Engineer: The target is L-rhamnose mutarotase from Deinococcus. Its site is mostly helices and loops, with tryptophans among charged residues, and the binder is a nanobody.

Target sequence: MQRIASVIRLRPEHRDEYLRLHANPWPEVMATLRRVGVSNYSIFLHGDTLFSYLEFHGNSWEEAQAEIARDPKTREWWTHTDPCQEPVPGARPGEWWSTMTPVFLLE

Starting binder: QVQLQESGGGSVQAGGSLKLSCAASGRTFVFPAMGWFRQAPGQDREFVATIFLSGYTQYADSVKGRFTISRDNAKNTGYLQMNSLKPEDTAVYYCAATLKQFVSLDDDSAYWGQGTQVTVSS

A model of the two together, with the target as the first chain:
């Protein structure tokens, strides 16, 4: 099991739309996440920064991400959520969500 | 299954312009990110520009104000408009794309084209 935490900026002019979308998430998008082995997927907002946390129970997070992107409903979902977001300062080239370094774990 | 093909490279004098294209073929996807990298002889591959699905763009400092990245999702094609070209822009330009929102374009899992040569003479 892997713990994956990431950050992205929420564009302030799109805050209400982002929150509305996540109050009524699409069942097929959630089903795809469960199918590839994602659990405890949480998104937190502080200021203009979105923090996400998920637990991955599969064999390859790389392959799981590719499988998520193959789902047409997930791609359609992203056409609504991505305009609300932008990379954080210092993101690597092409990095939408920036992956965070874990620094402590108490099980 | 997905292939990227660059086009539009060539030779131009300093101050000139070129427009590169990157067409995706195979199973049709709308990529979360598309971008361009370049590599001059004897140097490491260098980031040039990224465009995300939202239209948000990133540019290397060395090309800001001179290059413009764009995409046409209906044609599954990305573009790089290169203006005010300098001899230091001479390189092989590679298109890259990813199906993933948590992976940078320079990751091993990204799709890459074969490259197109751009030569800028002084």
């Amino acid at each position: 099991m892997q713990r994956i935490a990431s950050v992205i900026r929420l564009r302030p002019e799109h805050r209400d739309e982002y929150l509305r979308l996540h109050a009524n998430p699409w069942p097929e998008v959630m089903a795809t996440l469960r199918r590839v082995g994602v659990s405890n997927y949480s998104i937190f907002l502080h200021g203009d920064t979105l923090f996400s946390y998920l637990e991955f129970h599969g064999n390859s997070w790389e392959e799981a991400q590719a499988e998520i992107a193959r789902d047409p409903k997930t791609r359609e979902w992203w056409t609504h959520t991505d305009p609300c977001q932008e990379p954080v300062p210092g993101a690597r080239p092409g990095e939408w969500w920036s992956t965070m370094t874990p620094v402590f774990l108490l099980e | 299954q997905v292939q990227l093909q660059e086009s539009g490279g060539g030779s131009v004098q300093a101050g000139g312009s070129l427009k590169l294209s990157c067409a995706a073929s195979g199973r049709t996807f709308v990529f979360p990110a598309m971008g361009w990298f370049r590599q001059a002889p004897g140097q490491d591959r260098e980031f040039v520009a990224t465009i995300f699905l939202s239209g948000y763009t990133q540019y290397a400092d060395s090309v800001k104000g001179r290059f413009t990245i764009s995409r046409d999702n209906a044609k599954n094609t990305g573009y790089l408009q290169m203006n005010s070209l300098k001899p230091e822009d001479t390189a092989v330009y590679y298109c890259a794309a990813t199906l993933k929102q948590f992976v940078s374009l320079d990751d091993d899992s990204a799709y890459w084209g074969q490259g197109t040569q751009v030569t800028v003479s002084s």

Analyst: Every structure and binding effect here is a computational prediction, not a measurement. Numbering runs sequentially along each chain, without an antibody scheme.

Engineer: Each variant is compared with the working design, which changes only when bettered. Do Thr50 to Ile and Tyr56 to Lys, in CDR2, leave affinity intact?

Analyst: No, predicted affinity drops sharply. Thr50 originally rests on target Gly94, and Tyr56 on target Glu86, Pro87 and Trp96. The variant cannot be placed reliably, so its contacts are unknown.

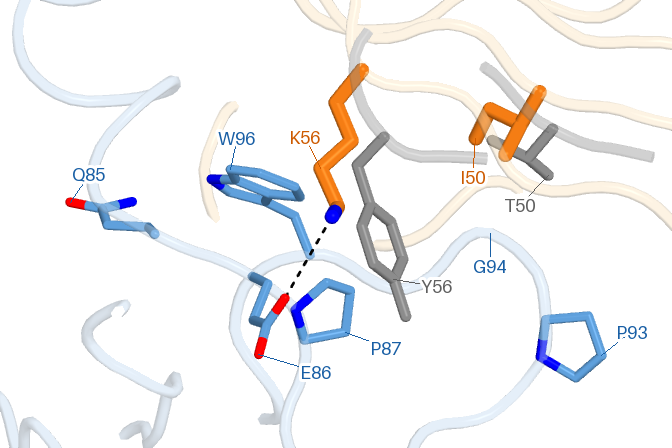
Thr50 to Ile and Tyr56 to Lys near target Gly94 and Trp96, with old side chains gray, new ones orange and target residues blue. Each close-up shows one of several predicted models, with close polar atoms joined by dashes; the discussion ignores those that don't recur across predictions.

Engineer: With Arg27 to Tyr in CDR1, is the complex more or less stable?

Analyst: About equally stable, as modelled. Tyrosine removes a positive charge near target Arg70 but only grazes that residue. Binder Gln101 also loses its backbone hydrogen bond with target Trp97.

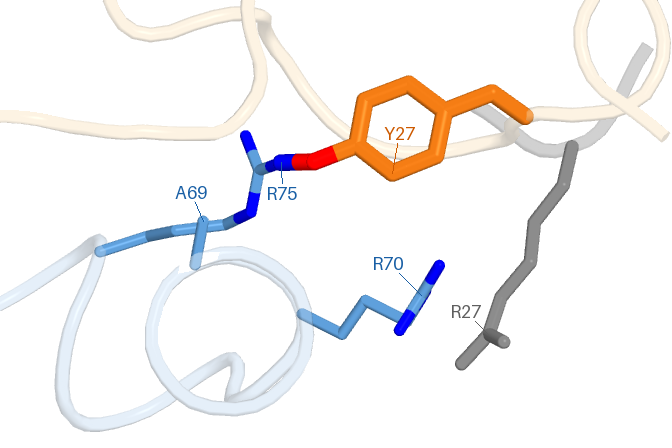
Arg27 to Tyr near target Arg70.

Engineer: How do Phe29 to Tyr and Gln58 to Leu change engagement?

Analyst: They greatly weaken predicted engagement. Phe29 lies against target Arg70, and Gln58 hydrogen-bonds to the backbone of target Gly94, which leucine's side chain cannot do. No dependable structure emerges, so the cause stays uncertain.

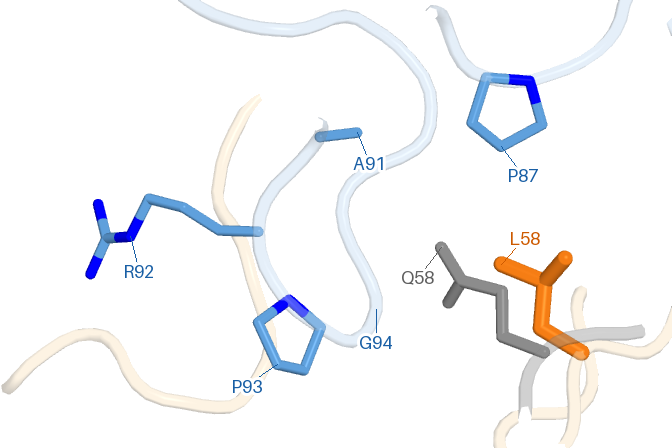
Gln58 to Leu near target Pro93 and Gly94.

Engineer: Rate Pro32 to Tyr in CDR1: helps, hurts or neutral?

Analyst: It helps predicted binding and enters the working design. Proline touches only target Trp78. Tyrosine keeps that contact and hydrogen-bonds to target Asp82 and Trp96, although binder Gln101 gives up its own bond to Asp82. A ring tipped with a hydroxyl seems well suited to this aromatic and acidic patch.

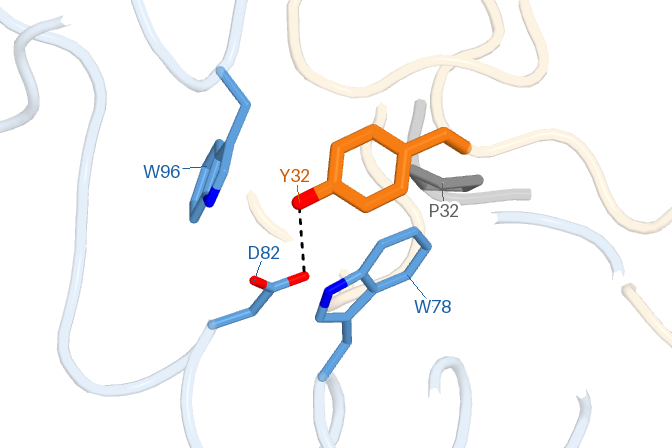
Pro32 to Tyr with target Trp78, Asp82 and Trp96.

Engineer: Does affinity survive Thr50 to Leu with Ser54 to Ala?

Analyst: No, computed affinity falls steeply. Leucine adds target Pro93 to its Gly94 contact, and alanine adds target Pro83 to Asp82. Two hydroxyls disappear, but the contacts don't explain such a loss.

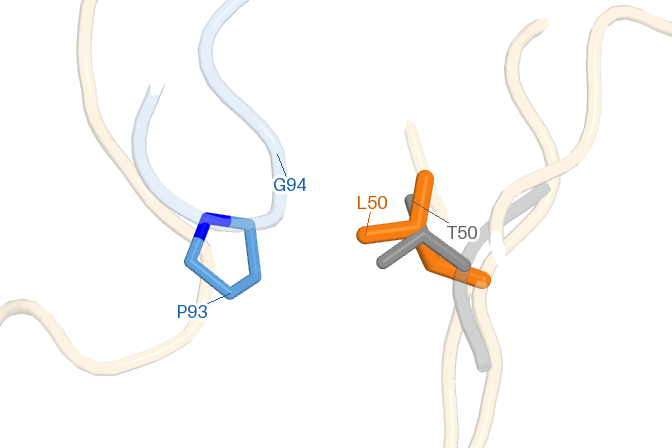
Thr50 to Leu beside target Pro93 and Gly94.

Engineer: Would Lys100 to Trp and Leu105 to Ser, in CDR3, make the complex more or less stable?

Analyst: Far less stable, by prediction. Position 100 keeps target Gln65 but loses Glu62. Position 105 loses its backbone hydrogen bond with target Pro93 and its packing against Gly94, and binder Ser104 stops bonding to target Arg92. Leucine may help seat this loop, though neither mutation is isolated.

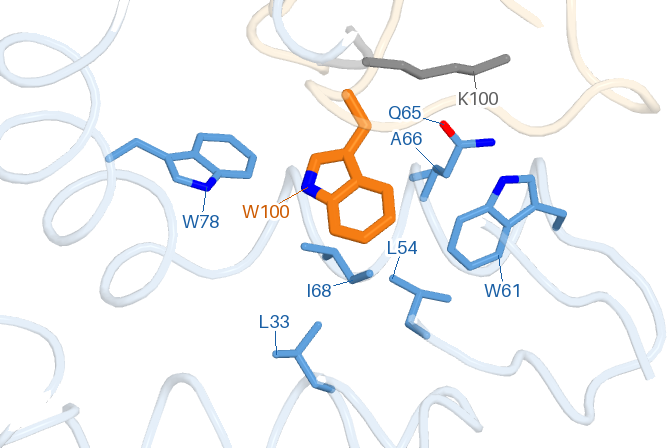
Lys100 to Trp near target Trp61 and Gln65.

Engineer: What do Phe102 to Val and Ser104 to Asp do to engagement?

Analyst: Modelled engagement is much weaker. Phe102 reaches target Ser6, Trp61, Gln65 and Trp97, while valine reaches only Trp97. Aspartate replaces serine's hydrogen bond to target Arg92 with a salt bridge, apparently too little to offset the missing ring.

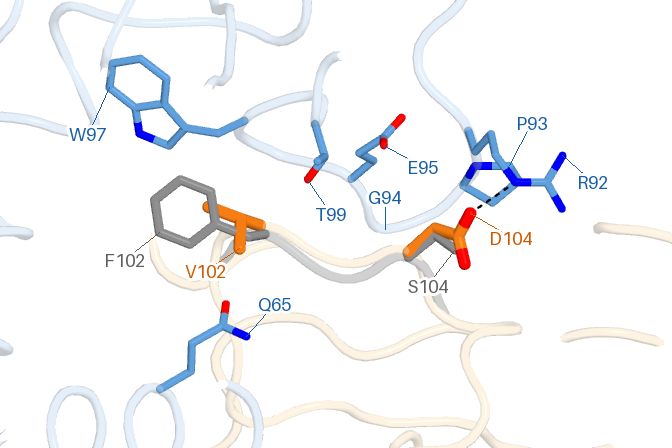
Phe102 to Val and Ser104 to Asp near target Trp97 and Arg92.

Engineer: Do Phe29 to Ser and Gln101 to Tyr help, hurt or neither?

Analyst: They hurt predicted binding. Serine still touches target Arg70. Tyrosine keeps target Trp78, Trp96 and Trp97 and hydrogen-bonds to Asp82 and Trp97, but the backbone pairing with Trp97 goes. That loss or the smaller residue at 29 could be responsible.

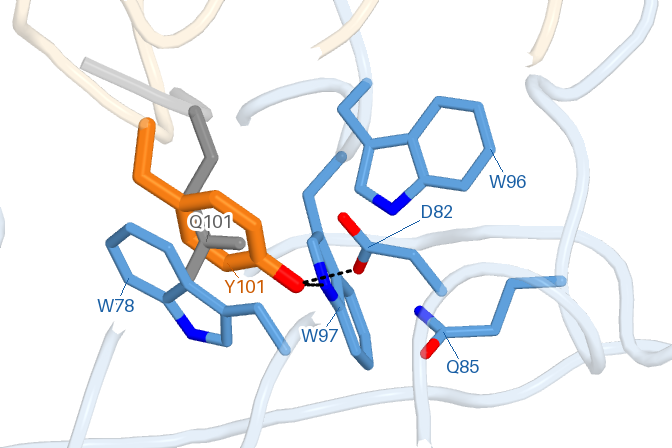
Gln101 to Tyr near target Asp82 and Trp97.

Engineer: Is affinity intact after Val103 to Gly and Ser104 to Gly?

Analyst: Predicted affinity actually increases, so both are kept. Valine only skims the target, whereas Gly103 forms a backbone hydrogen bond with target Trp97. Position 104 loses its bond to target Arg92, but binder Asp107 gains a salt bridge there, and binder Phe102 bonds through its backbone to target Gln65. The flexible glycines may let CDR3 settle closer.

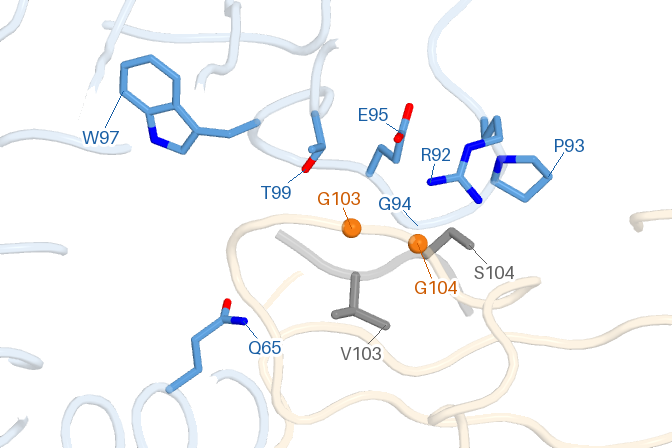
Val103 to Gly and Ser104 to Gly near target Arg92 and Trp97.

Engineer: If Gly103 to Tyr goes in, does stability rise or fall?

Analyst: It falls in the prediction. Tyrosine meets target Glu62 but forfeits the backbone bond with target Trp97, suggesting that bulk here shifts the loop unfavorably.

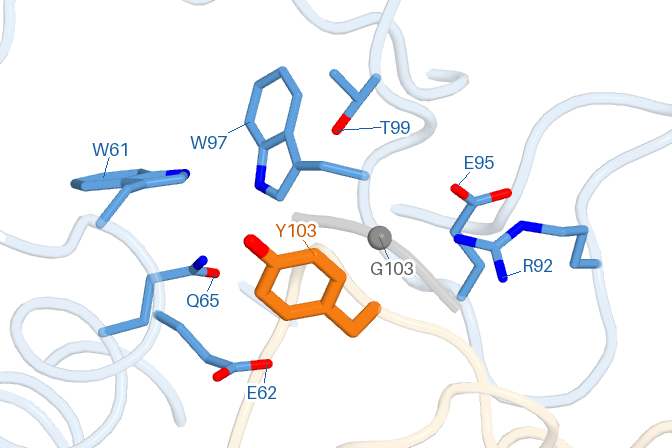
Gly103 to Tyr near target Glu62 and Trp97.

Engineer: How does engagement respond to Leu105 to Ile and Ser109 to Gly?

Analyst: Computed engagement is about the same, so neither is adopted. Isoleucine preserves the backbone bond with target Pro93 and the contact with Gly94. Glycine drops serine's contact with target Glu62, apparently a minor one.

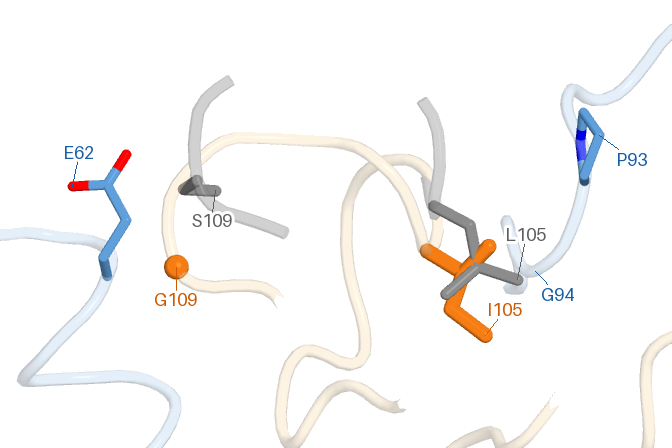
Leu105 to Ile and Ser109 to Gly with target Pro93, Gly94 and Glu62.

Engineer: How do you rate Leu99 to Asp with Lys100 to Leu?

Analyst: The pair helps predicted binding and joins the working design. Aspartate stays against target Ala66, while Leu100 touches target Glu62 as well as Gln65. Binder Phe29 regains target Arg70, and binder Phe102 bonds through its backbone to target Thr99. The gain may come from these small adjustments together.

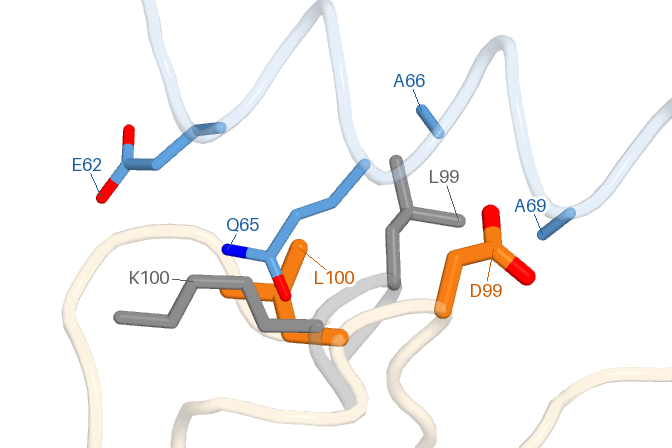
Leu99 to Asp and Lys100 to Leu near target Glu62, Gln65 and Ala66.

Engineer: Do Phe52 to Leu and Asp107 to Val preserve affinity?

Analyst: No, expected affinity drops. Phe52, in CDR2, spans target Pro87, Gly94, Glu95 and Trp96, and leucine retains only Trp96. Valine also removes the salt bridge to target Arg92, so either loss could matter.

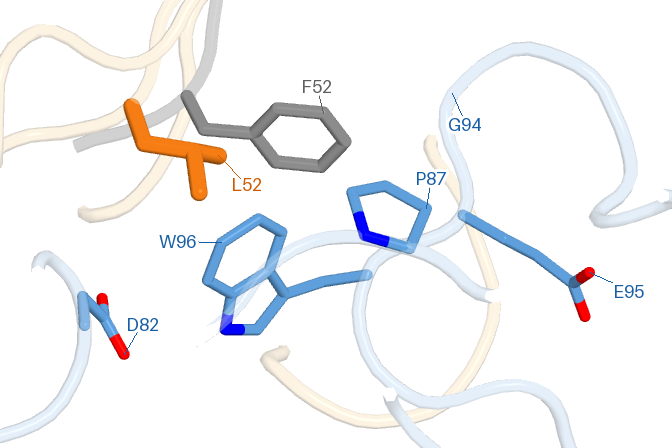
Phe52 to Leu near target Pro87 and Trp96.

Engineer: Is the complex more or less stable with Phe52 to Thr and Asp99 to Thr?

Analyst: Less stable, as computed. Binder position 99 still touches target Ala66, but position 52 again keeps only target Trp96, and binder Gln58 loses its bond to target Gly94. Threonine is probably too small to cover this loop.

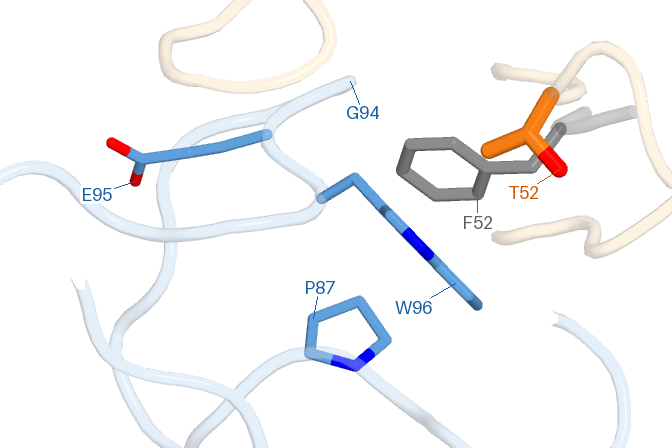
Phe52 to Thr near target Gly94 and Trp96.

Engineer: How would Leu100 to Phe and Gln101 to Glu alter engagement?

Analyst: They weaken it in the model. Phenylalanine trades target Glu62 for Trp61, Ile68 and Trp78. Glutamate stays among the tryptophans but loses the backbone bond to target Gln65 and puts negative charge beside target Asp82, a likely repulsion.

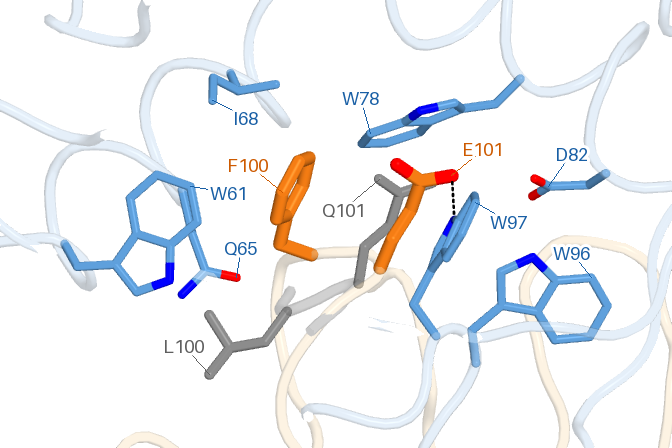
Leu100 to Phe and Gln101 to Glu near target Trp61, Trp78 and Asp82.

Engineer: Val30 to Pro with Gln101 to Arg: helpful, harmful or neutral?

Analyst: Helpful to predicted binding, and both carry forward. Arginine keeps glutamine's contacts and adds target Trp96, a salt bridge with Asp82 and a hydrogen bond to Gln85. Its long chain and positive tip plausibly suit tryptophans next to an acid. Proline leans on target Arg75 in place of valine's backbone bond, while binder Asp107 loses its bridge to target Arg92. The two mutations' shares are unresolved.

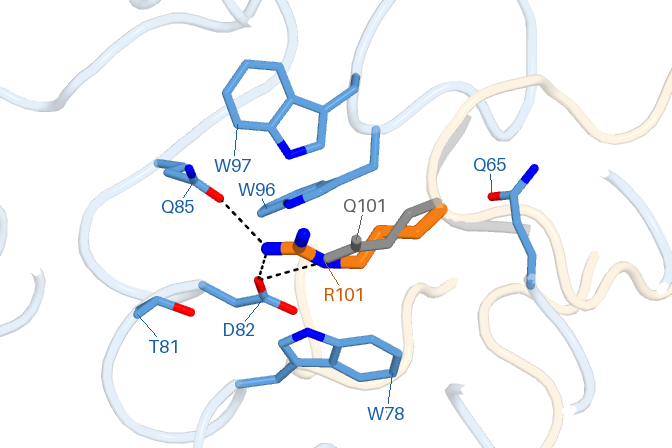
Gln101 to Arg with target Asp82, Gln85 and Trp96.

Engineer: Does affinity hold with Phe29 to Leu and Arg101 to Lys?

Analyst: No, modelled affinity declines. Lysine keeps the bridge to target Asp82 but lacks the bond to Gln85. Leucine trades target Ala66 and Ala69 for Arg75, and binder Leu53 loses target Arg75 and Trp78. Keeping the charge seems insufficient here.

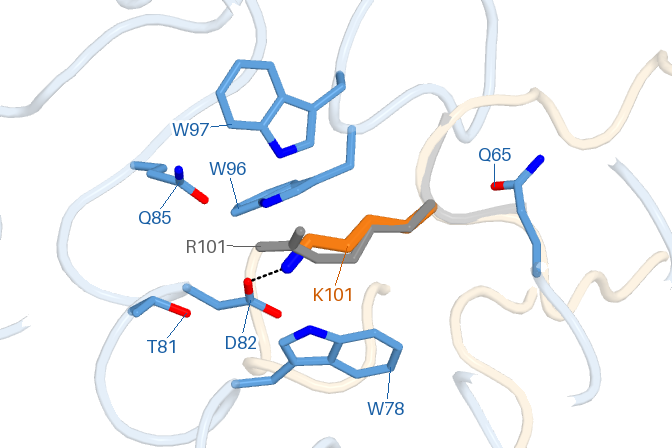
Arg101 to Lys near target Asp82 and Gln85.

Engineer: What happens to stability with Pro30 to Ala and Phe52 to Lys?

Analyst: The predicted complex is much less stable. Alanine lets go of target Arg75. Lysine touches target Trp96 and bonds to the Gly94 backbone, but the ring's wider packing is gone, and binder Thr50 and Gln58 both lose their bonds to Gly94.

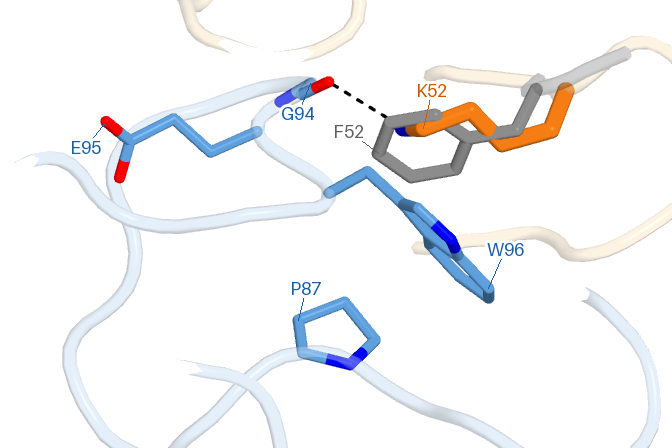
Phe52 to Lys near target Gly94 and Trp96.

Engineer: How does Phe52 to Lys alone change engagement?

Analyst: It weakens predicted engagement. Lysine again reaches target Gly94 and Trp96 while losing Pro87 and Glu95, so the ring appears to matter in itself. The loss is milder with binder Pro30 in place, suggesting that proline contributes too.

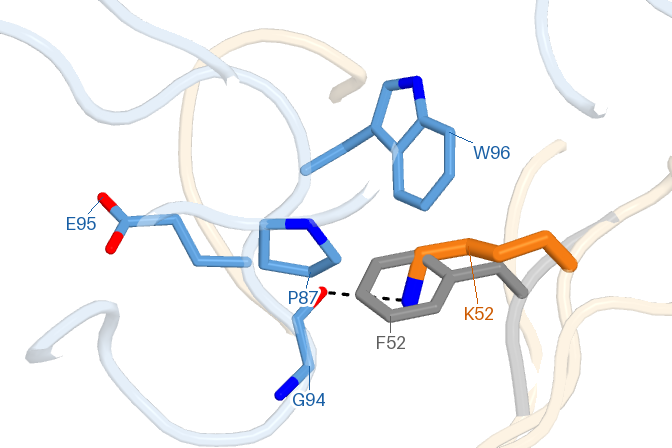
Phe52 to Lys with target Pro87, Gly94, Glu95 and Trp96.

Engineer: Which design is best overall?

Analyst: The one carrying Val30 to Pro, Pro32 to Tyr, Leu99 to Asp, Lys100 to Leu, Gln101 to Arg, Val103 to Gly and Ser104 to Gly. Its predicted binding is far better than the starting binder's, and its interface is confidently modelled.

Final binder: QVQLQESGGGSVQAGGSLKLSCAASGRTFPFYAMGWFRQAPGQDREFVATIFLSGYTQYADSVKGRFTISRDNAKNTGYLQMNSLKPEDTAVYYCAATDLRFGGLDDDSAYWGQGTQVTVSS

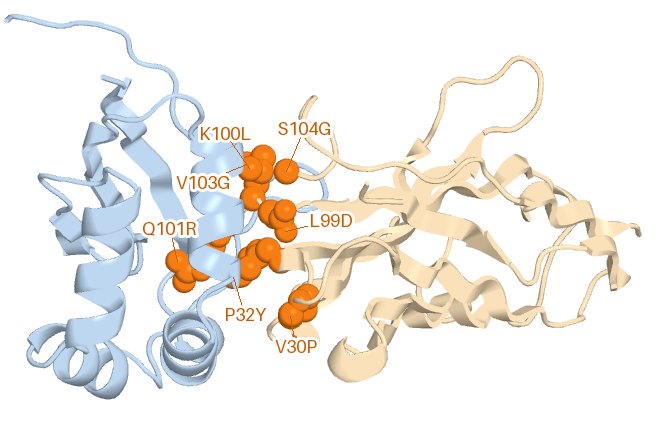
The final complex, with the target pale blue, the binder pale orange and side chains that differ from the start as orange spheres.

Engineer: What does this target want from a binder?

Analyst: The predictions favor side chains that lie against target Trp78 and Trp96 while offering Asp82 a polar partner, as binder Tyr32 and Arg101 do. They favor aromatic rings at binder 52, over target Pro87 and Trp96, and at 102, beside target Trp97. Glycines at binder 103 and 104 appear to help CDR3 fit, and either leucine or isoleucine serves at 105. Binder Thr50, Tyr56 and Gln58 are worth keeping along the target's loop, as are Phe29, Pro30 and Leu100 along its helices.

They disfavor smaller or charged residues at binder 52, larger hydrophobic ones at 50, an acid at 101, a small residue at 102, bulk at 103 and serine at 105. Most of this rests on paired mutations, so the firmest lessons are at 32, 52 and 103, where single mutations change the predicted outcome.